The starting design is an 89-residue minibinder that lays two helices against a glutaredoxin-C9-like protein from Impatiens glandulifera. The target sequence used here may be a single domain of that protein.

Target: MSKLTIPIPIPKDDYHVMKNMISQNAVTIVGMRDCCMVHVVEHLIHGFGARLTTYNIDEEDKMNALDQLGRIINGVGEDKVSYKQLPLVFIGGRLFGGVDRVISSHVRAELIPALKEVGAMWV

Starting design: MLERIEELRELMKEALPYAIMKRIERAERKARAKGDAGSEESKRELRREKRRVLREQTENFAREVRILKRLLREYERREARKKKGGGNN

A model of the two together, with the target as the first chain:
């Protein structure tokens, strides 16, 4: 009557969690927890009446999460995402860009059309 | 365009102190969870972490302010072209 309860160290694997979140939500923000620019992007997008979901990376998980994020963006491959690129915003399951792209597109009046195209806005 | 730049500036000014507060609160919770929150070593470690949080968030904020300054200069160049006759078709 033995039971397989031997503790097996299982590496944390956020790849599928992040990938599903990005594909299942119109807008996904991936960023470090309590980052001021995550807050700015959240309030901007939410202020338009757009639905969004945020994946928060904790400091202790940073390297693993960045590696897994790189797999999502570049596939199984070469390029790694630097923490300096965060937050990254995904719209319609595709990488839209970082803070520079979000701010620039908003100032140029290009952000709301991008959100409407994927049906992210309540109206 | 100018209204959106001002909107972003106000959002960023609100966000920085909030983010610093949340990071410091997290650092304090982690120090307490170690079970030696009153030790001098634990207190020094917490002070070092608080200084790091402040520096990192301020540097990140400064980087993003430069983005807004670049966009403001772009707007000003567009307005200058309109006034120098670029507004005529």
């Amino acid at each position: 009557m033995s039971k397989l309860t031997i503790p097996i160290p299982i590496p944390k694997d956020d790849y599928h969690v992040m990938k599903n979140m990005i594909s299942q939500n119109a807008v996904t923000i991936v960023g470090m927890r309590d980052c001021c620019m995550v807050h700015v992007v959240e309030h901007l997008i939410h202020g338009f009446g757009a639905r969004l979901t945020t994946y928060n990376i904790d400091e202790e998980d940073k390297m693993n999460a960045l590696d897994q994020l790189g797999r999502i963006i570049n596939g199984v491959g070469e390029d790694k995402v630097s923490y300096k690129q965060l937050p990254l915003v995904f719209i319609g399951g595709r990488l839209f860009g970082g803070v520079d792209r979000v701010i620039s597109s908003h100032v140029r009046a290009e952000l709301i059309p991008a959100l409407k195209e994927v049906g992210a806005m309540w109206v | 365009m100018l209204e959106r730049i001002e909107e972003l500036r106000e959002l960023m000014k609100e966000a920085l102190p909030y983010a610093i507060m949340k990071r410091i609160e997290r650092a304090e919770r982690k120090a307490r969870a170690k079970g030696d929150a009153g030790s001098e070593e634990s207190k020094r470690e917490l002070r070092r972490e608080k200084r790091r949080v402040l520096r990192e968030q301020t540097e990140n904020f400064a980087r993003e302010v430069r983005i807004l300054k670049r966009l403001l200069r772009e707007y000003e160049r567009r307005e200058a072209r309109k006034k120098k006759g670029g507004g005529n078709n």

The binder's first helix runs from the target's His106 and Val107, past Leu44, Val40 and Cys36, to the loop holding Arg33 and Asp34. The second helix returns along the target's Met37, Val99 and Ile103, forming salt bridges with its Asp100 and Arg108. Every structure described here, and every gain, loss or lack of change, is a computed estimate rather than a measurement.

Each round makes one or more replacements in the running best, which at first is the starting design.

## Round 1: Ile5 and Leu8

The binder takes two replacements, Ile5 to Val and Leu8 to Gln. Ile5 rests on the target's Val107, while Leu8 sits among its Leu44, Ile103 and His106. Predicted binding is far weaker, and the model cannot place the binder with confidence. A polar amide probably suits this largely greasy patch poorly, though shortening residue 5 may also contribute.

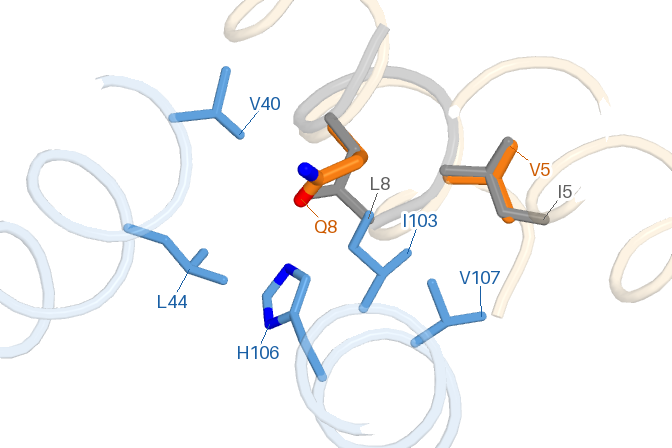
Leu8 to Gln and Ile5 to Val near target Leu44, Ile103, His106 and Val107, with old side chains gray, new ones orange and target residues blue. Throughout, dashed lines are the polar contacts of just the one model drawn; the text counts only contacts that most of the models share.

## Round 2: Leu8 and Glu74

Leu8 to Lys changes the same contact with target Leu44, Ile103 and His106, and Glu74 to Val replaces the second helix's salt-bridge partner for target Arg108. The pair is expected to hurt badly, and no reliable bound arrangement emerges. Burying a charge and giving up an ion pair are both plausible costs, which this round cannot separate.

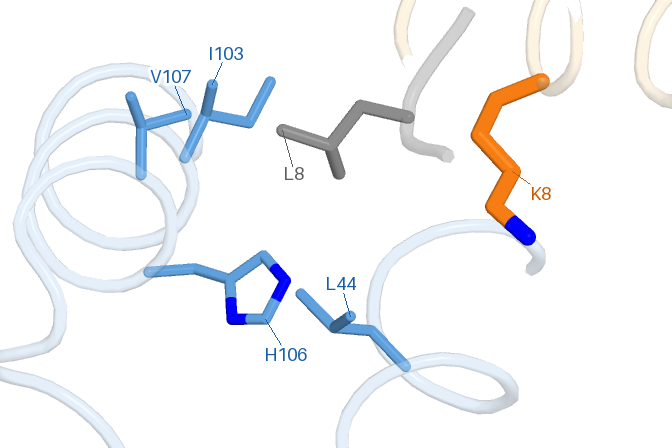
Leu8 to Lys, overlaid on the earlier design's pose, with target Leu44, Ile103, His106 and Val107.

## Round 3: Ala19 and Arg23

Farther along the first helix come Ala19 to Arg and Arg23 to Tyr. The alanine touches target Cys36, and the arginine lies against target Asp34. By the model, this variant is much less likely to bind, and its position on the target is uncertain. There may be too little room for arginine beside Cys36, but the tyrosine could share the blame.

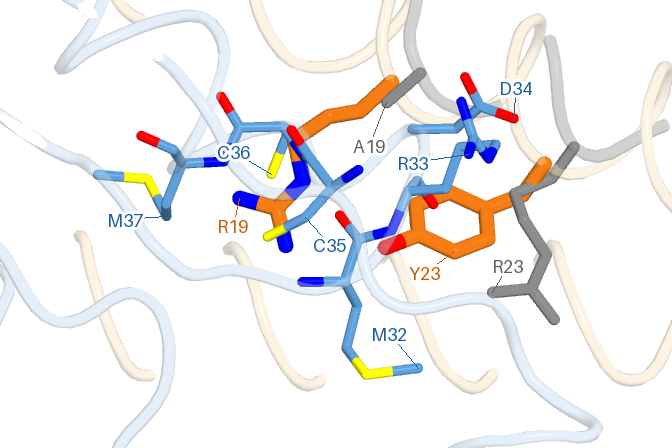
Ala19 to Arg and Arg23 to Tyr, overlaid on the earlier design's pose, beside target Met32 through Met37.

## Round 4: Gln57

Gln57 to Glu swaps an amide for a carboxylate in the second helix, where the glutamine hydrogen-bonds to the backbone of target Asp34. Predicted binding is far stronger, and this variant becomes the running best.

Glu57 bonds to the backbone of target Cys36 instead. Cys36 begins a helix, where free backbone NH groups often welcome a negative charge, which may explain the gain. It comes even though the binder's Glu56 now sits near another acid, target Glu59.

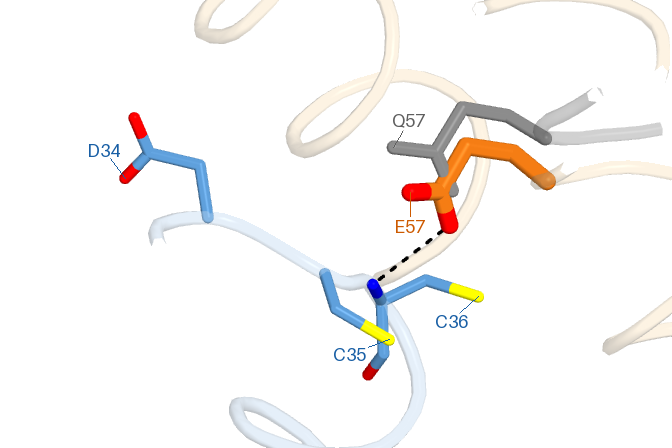
Gln57 to Glu beside target Asp34, Cys35 and Cys36.

## Round 5: Ile5

Ile5 to Arg puts a long, charged side chain where isoleucine meets target Val107. The change is expected to hurt greatly. Arg5 finds no lasting partner, the binder's Arg4 loses its hold on Val107, and its Glu7 no longer bonds to target His106. New contacts elsewhere, including binder Tyr75 on Val107, do not compensate. Isoleucine seems to help seat this end of the helix.

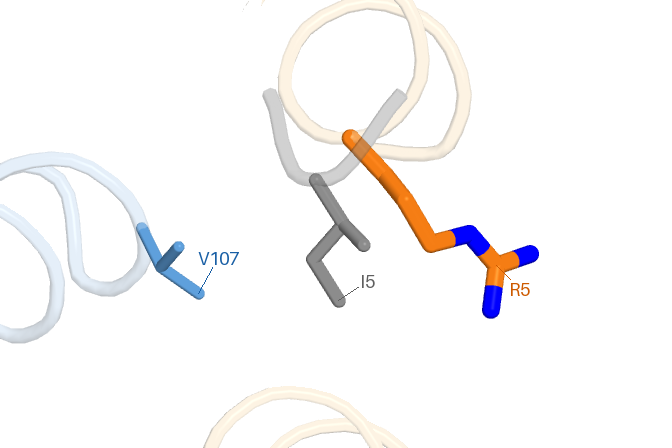
Ile5 to Arg next to target Val107.

## Round 6: Ala19

Ala19 to Leu enlarges the small side chain facing target Cys36 while keeping it nonpolar. The model rates binding as far less likely and gives no dependable placement. Since this replacement stands alone, it suggests that size is the problem, as it may be with arginine in round 3.

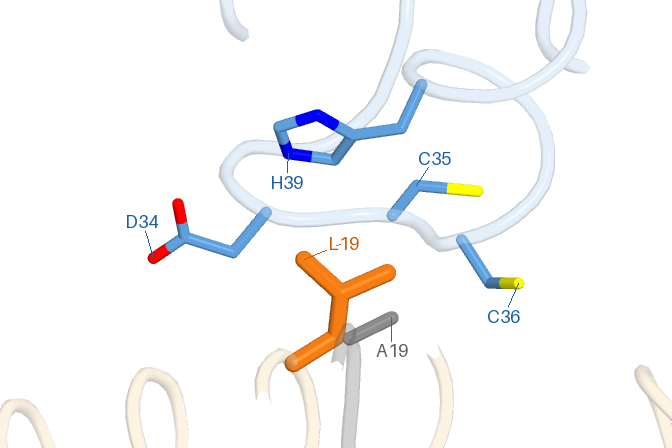
Ala19 to Leu with target Asp34, Cys35, Cys36 and His39.

## Round 7: Ala15 and Lys30

This round combines Ala15 to Trp with Lys30 to Glu. In the running best, Ala15 touches target His39 and Lys30 pairs with target Glu60. Predicted binding falls steeply, with no convincing complex. Tryptophan may crowd a close approach, and the charge reversal could turn attraction into repulsion; either might be enough.

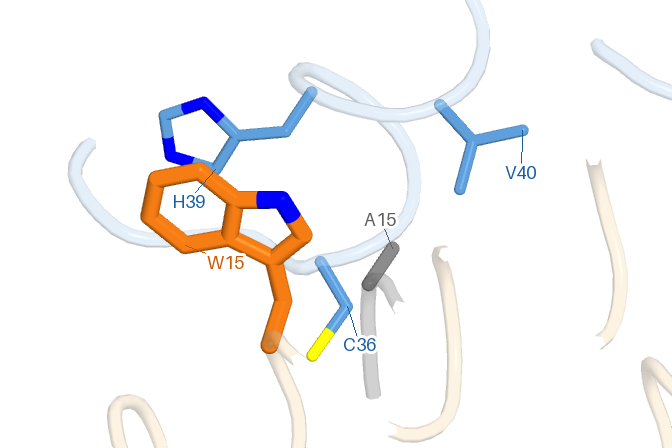
Ala15 to Trp near target Cys36, His39 and Val40.

## Round 8: Glu56

Glu56 to Ile removes the second-helix acid that lies close to target Glu59. The resulting design is much less likely to bind, by the model, which cannot settle on how it docks. The contacts do not explain this, since removing a like charge should ease repulsion.

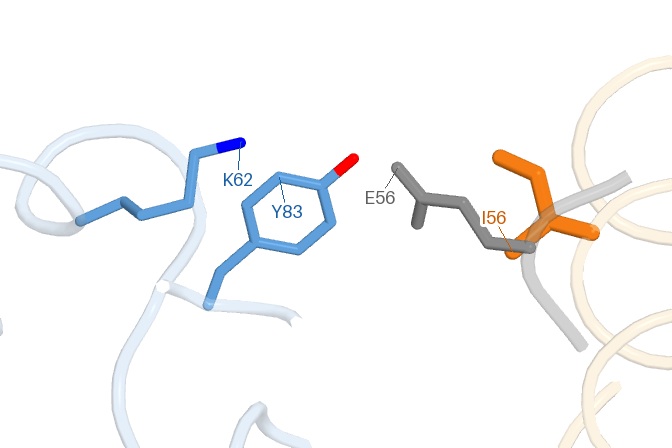
Glu56 to Ile with target Lys62 and Tyr83.

## Round 9: Arg52

Arg52 to Pro alters a second-helix residue that forms a salt bridge with target Glu59 and lies near target Lys62. A large drop in predicted binding follows, leaving no trustworthy pose. Proline cannot make that bridge and lacks the backbone NH a helix relies on, so the binder's fold may suffer too.

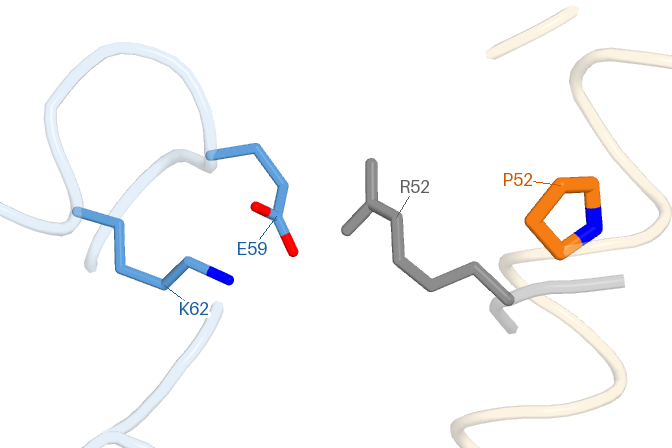
Arg52 to Pro near target Glu59 and Lys62.

## Round 10: Glu7 and Glu57

Glu7 to Tyr and Glu57 to Met replace acids that hydrogen-bond to target His106 and the backbone of target Cys36, respectively. Together they are expected to hurt severely. Tyr7 leans on target Leu44 and Met57 on Cys36, but both hydrogen bonds are gone, as is the bridge from binder Lys30 to target Glu60. The new packing appears to be a poor trade, although neither replacement is tested alone.

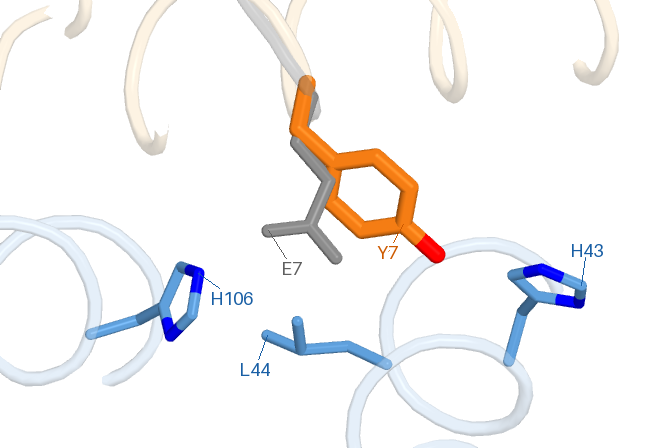
Glu7 to Tyr among target His43, Leu44 and His106.

## Round 11: Ile5

Ile5 to Leu keeps the size and nonpolar character of the side chain on target Val107 and moves only its branch point. Predicted binding is much weaker. Leu5 still reaches Val107, while binder Met12 loses target Val40 and binder Ala15 gains target Cys36. The helix may sit a little differently, but such modest shifts hardly explain so large an effect.

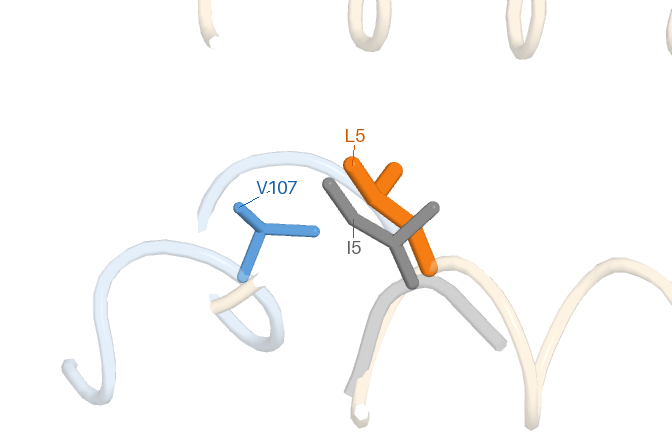
Ile5 to Leu beside target Val107.

## Round 12: Lys22

Lys22 to Tyr brings an aromatic ring to where the first helix lies against target Asp34. Binding becomes far less likely in the model, and no clear docking is found. A flexible, positive side chain probably suits this acidic spot better than a rigid, neutral ring.

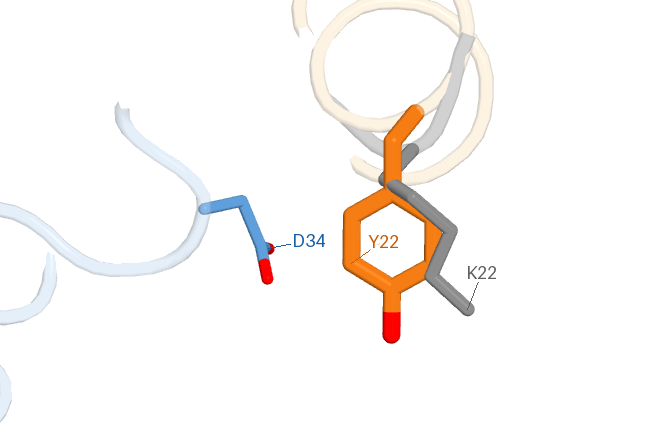
Lys22 to Tyr next to target Asp34.

## Round 13: Met12 and Arg63

Each helix takes one replacement: Met12 to Val and Arg63 to Tyr. Met12 contacts the target's Met37 and Val40, whereas Arg63 only grazes its Lys84. The pair is expected to help, and both join Glu57 in the running best.

Val12 keeps the Val40 contact, and Tyr63 settles on target Val99. The binder's Asn60 now meets target Cys36 and Met37, and its Ile67 reaches Val99, while its Glu64 and Leu68 lose target Val99 and Ile103, respectively. The nonpolar center seems to repack more favorably, but neither replacement can be credited alone.

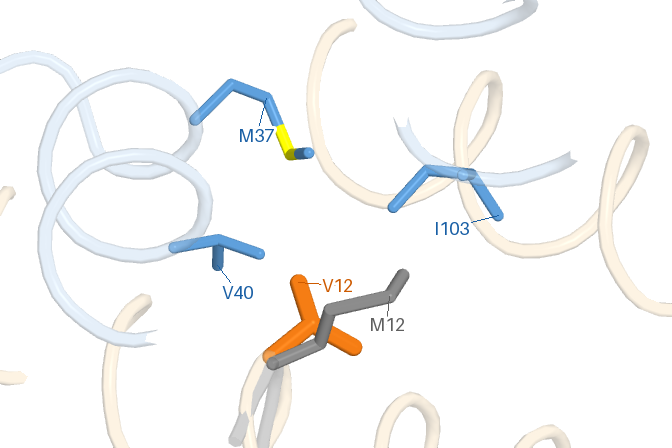
Met12 to Val with target Met37, Val40 and Ile103.

## Round 14: Asn60

Asn60 to Arg lengthens the side chain now touching target Cys36 and Met37. Predicted binding is weaker, so asparagine stays. Arg60 keeps Met37 and bonds to the backbone of target Lys84 and Leu86. However, binder Tyr63 and Ile67 come off target Val99, and binder Glu57 leaves target Cys35. The lost packing apparently outweighs the new hydrogen bonds and other added contacts.

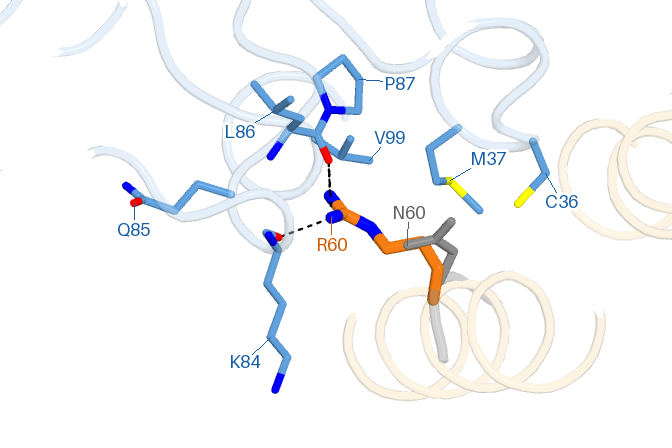
Asn60 to Arg among target Cys36, Met37, Lys84, Leu86 and Val99.

## Round 15: Met21

Met21 to Lys changes a first-helix residue with no consistent target contact. By the model, the variant is more likely to bind, and Lys21 is carried into the running best. The lysine also has no regular partner, though binder Arg52 adds close contact with target Glu59. The contacts offer little explanation; a charged residue may simply suit an exposed position better.

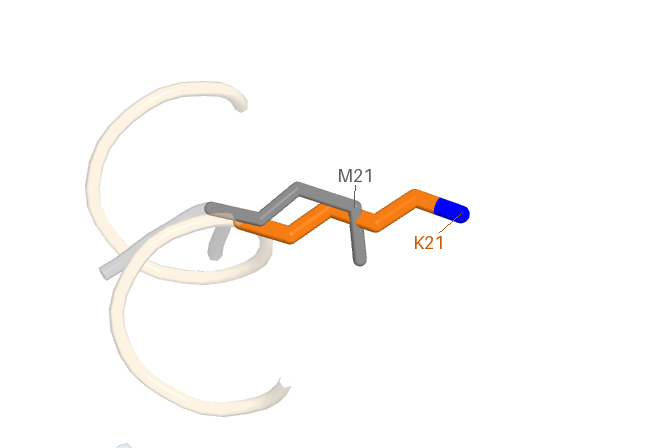
Met21 to Lys, with no target residue near enough to draw.

## Round 16: Tyr18 and Arg52

Tyr18 to Glu replaces a ring resting on target His39, and Arg52 to Tyr replaces a salt-bridge partner of target Glu59. The combination is expected to hurt a great deal. Glu18 makes no stable contact, and Tyr52 hydrogen-bonds to target Lys62 instead. Binder Leu11, Glu57 and Asn60 also lose packing, which suggests a wider loosening that either replacement could cause.

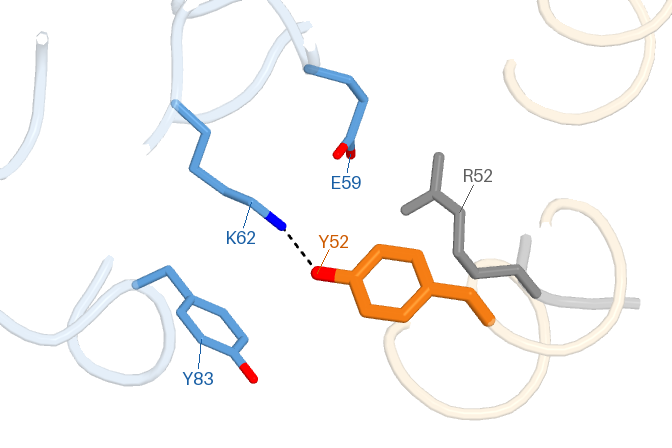
Arg52 to Tyr near target Glu59, Lys62 and Tyr83.

## Round 17: Arg70

Arg70 to Lys keeps the positive charge of a second-helix residue that pairs with the target's Asp100, hydrogen-bonds to its Ser104 and lies near its Arg108. Predicted binding is about the same, and the running best keeps arginine. Lys70 holds none of these contacts steadily. Perhaps they are worth little, or their loss is offset by less repulsion from Arg108.

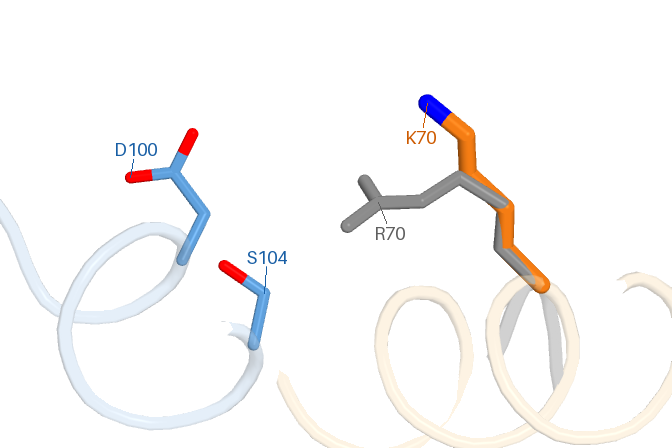
Arg70 to Lys beside target Asp100 and Ser104.

## The final design and what the target wants

The best design overall carries Met12 to Val, Met21 to Lys, Gln57 to Glu and Arg63 to Tyr. Its predicted binding is far stronger than the starting design's, and its interface is modelled with confidence.

Final design: MLERIEELRELVKEALPYAIKKRIERAERKARAKGDAGSEESKRELRREKRRVLREETENFAYEVRILKRLLREYERREARKKKGGGNN

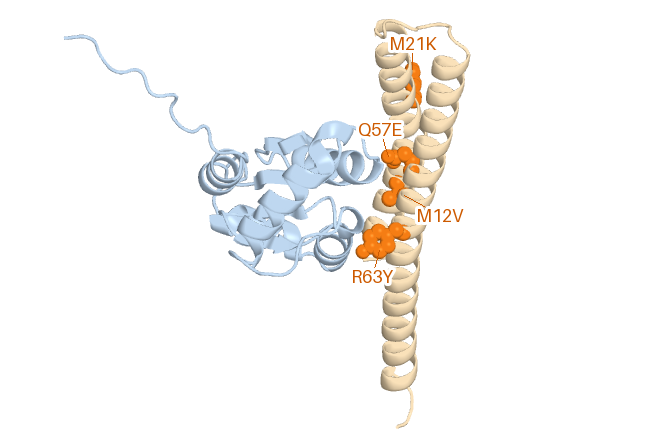
The whole final complex, with the target pale blue, the binder pale orange and side chains that differ from the start as orange spheres.

The predictions favor closely fitted nonpolar side chains over the target's Met37, Val40, Leu44, Val99, Ile103 and Val107. On the binder, that means isoleucine at position 5, where even leucine fares poorly, and probably leucine at 8, with Leu11, Ile67 and Leu71 as untested neighbors. Val12 and Tyr63 are favored as a pair.

Around target Cys36, they favor glutamate at binder position 57 to accept a backbone hydrogen bond, asparagine over arginine at 60, and little alanine at 19 and perhaps 15. Facing the target's acidic Asp34, Glu59 and Glu60, they favor keeping binder Lys22 and, on less direct evidence, Arg52 and Lys30. Glu56 is worth keeping despite its acidic neighbor, lysine is preferred to methionine at 21, and position 70 accepts either arginine or lysine.

By the same predictions, the things to avoid are bulk where the first helix passes close to Cys36, polar or charged groups at positions 5 and 8, proline within a helix, and new hydrogen bonds that come at the cost of central packing.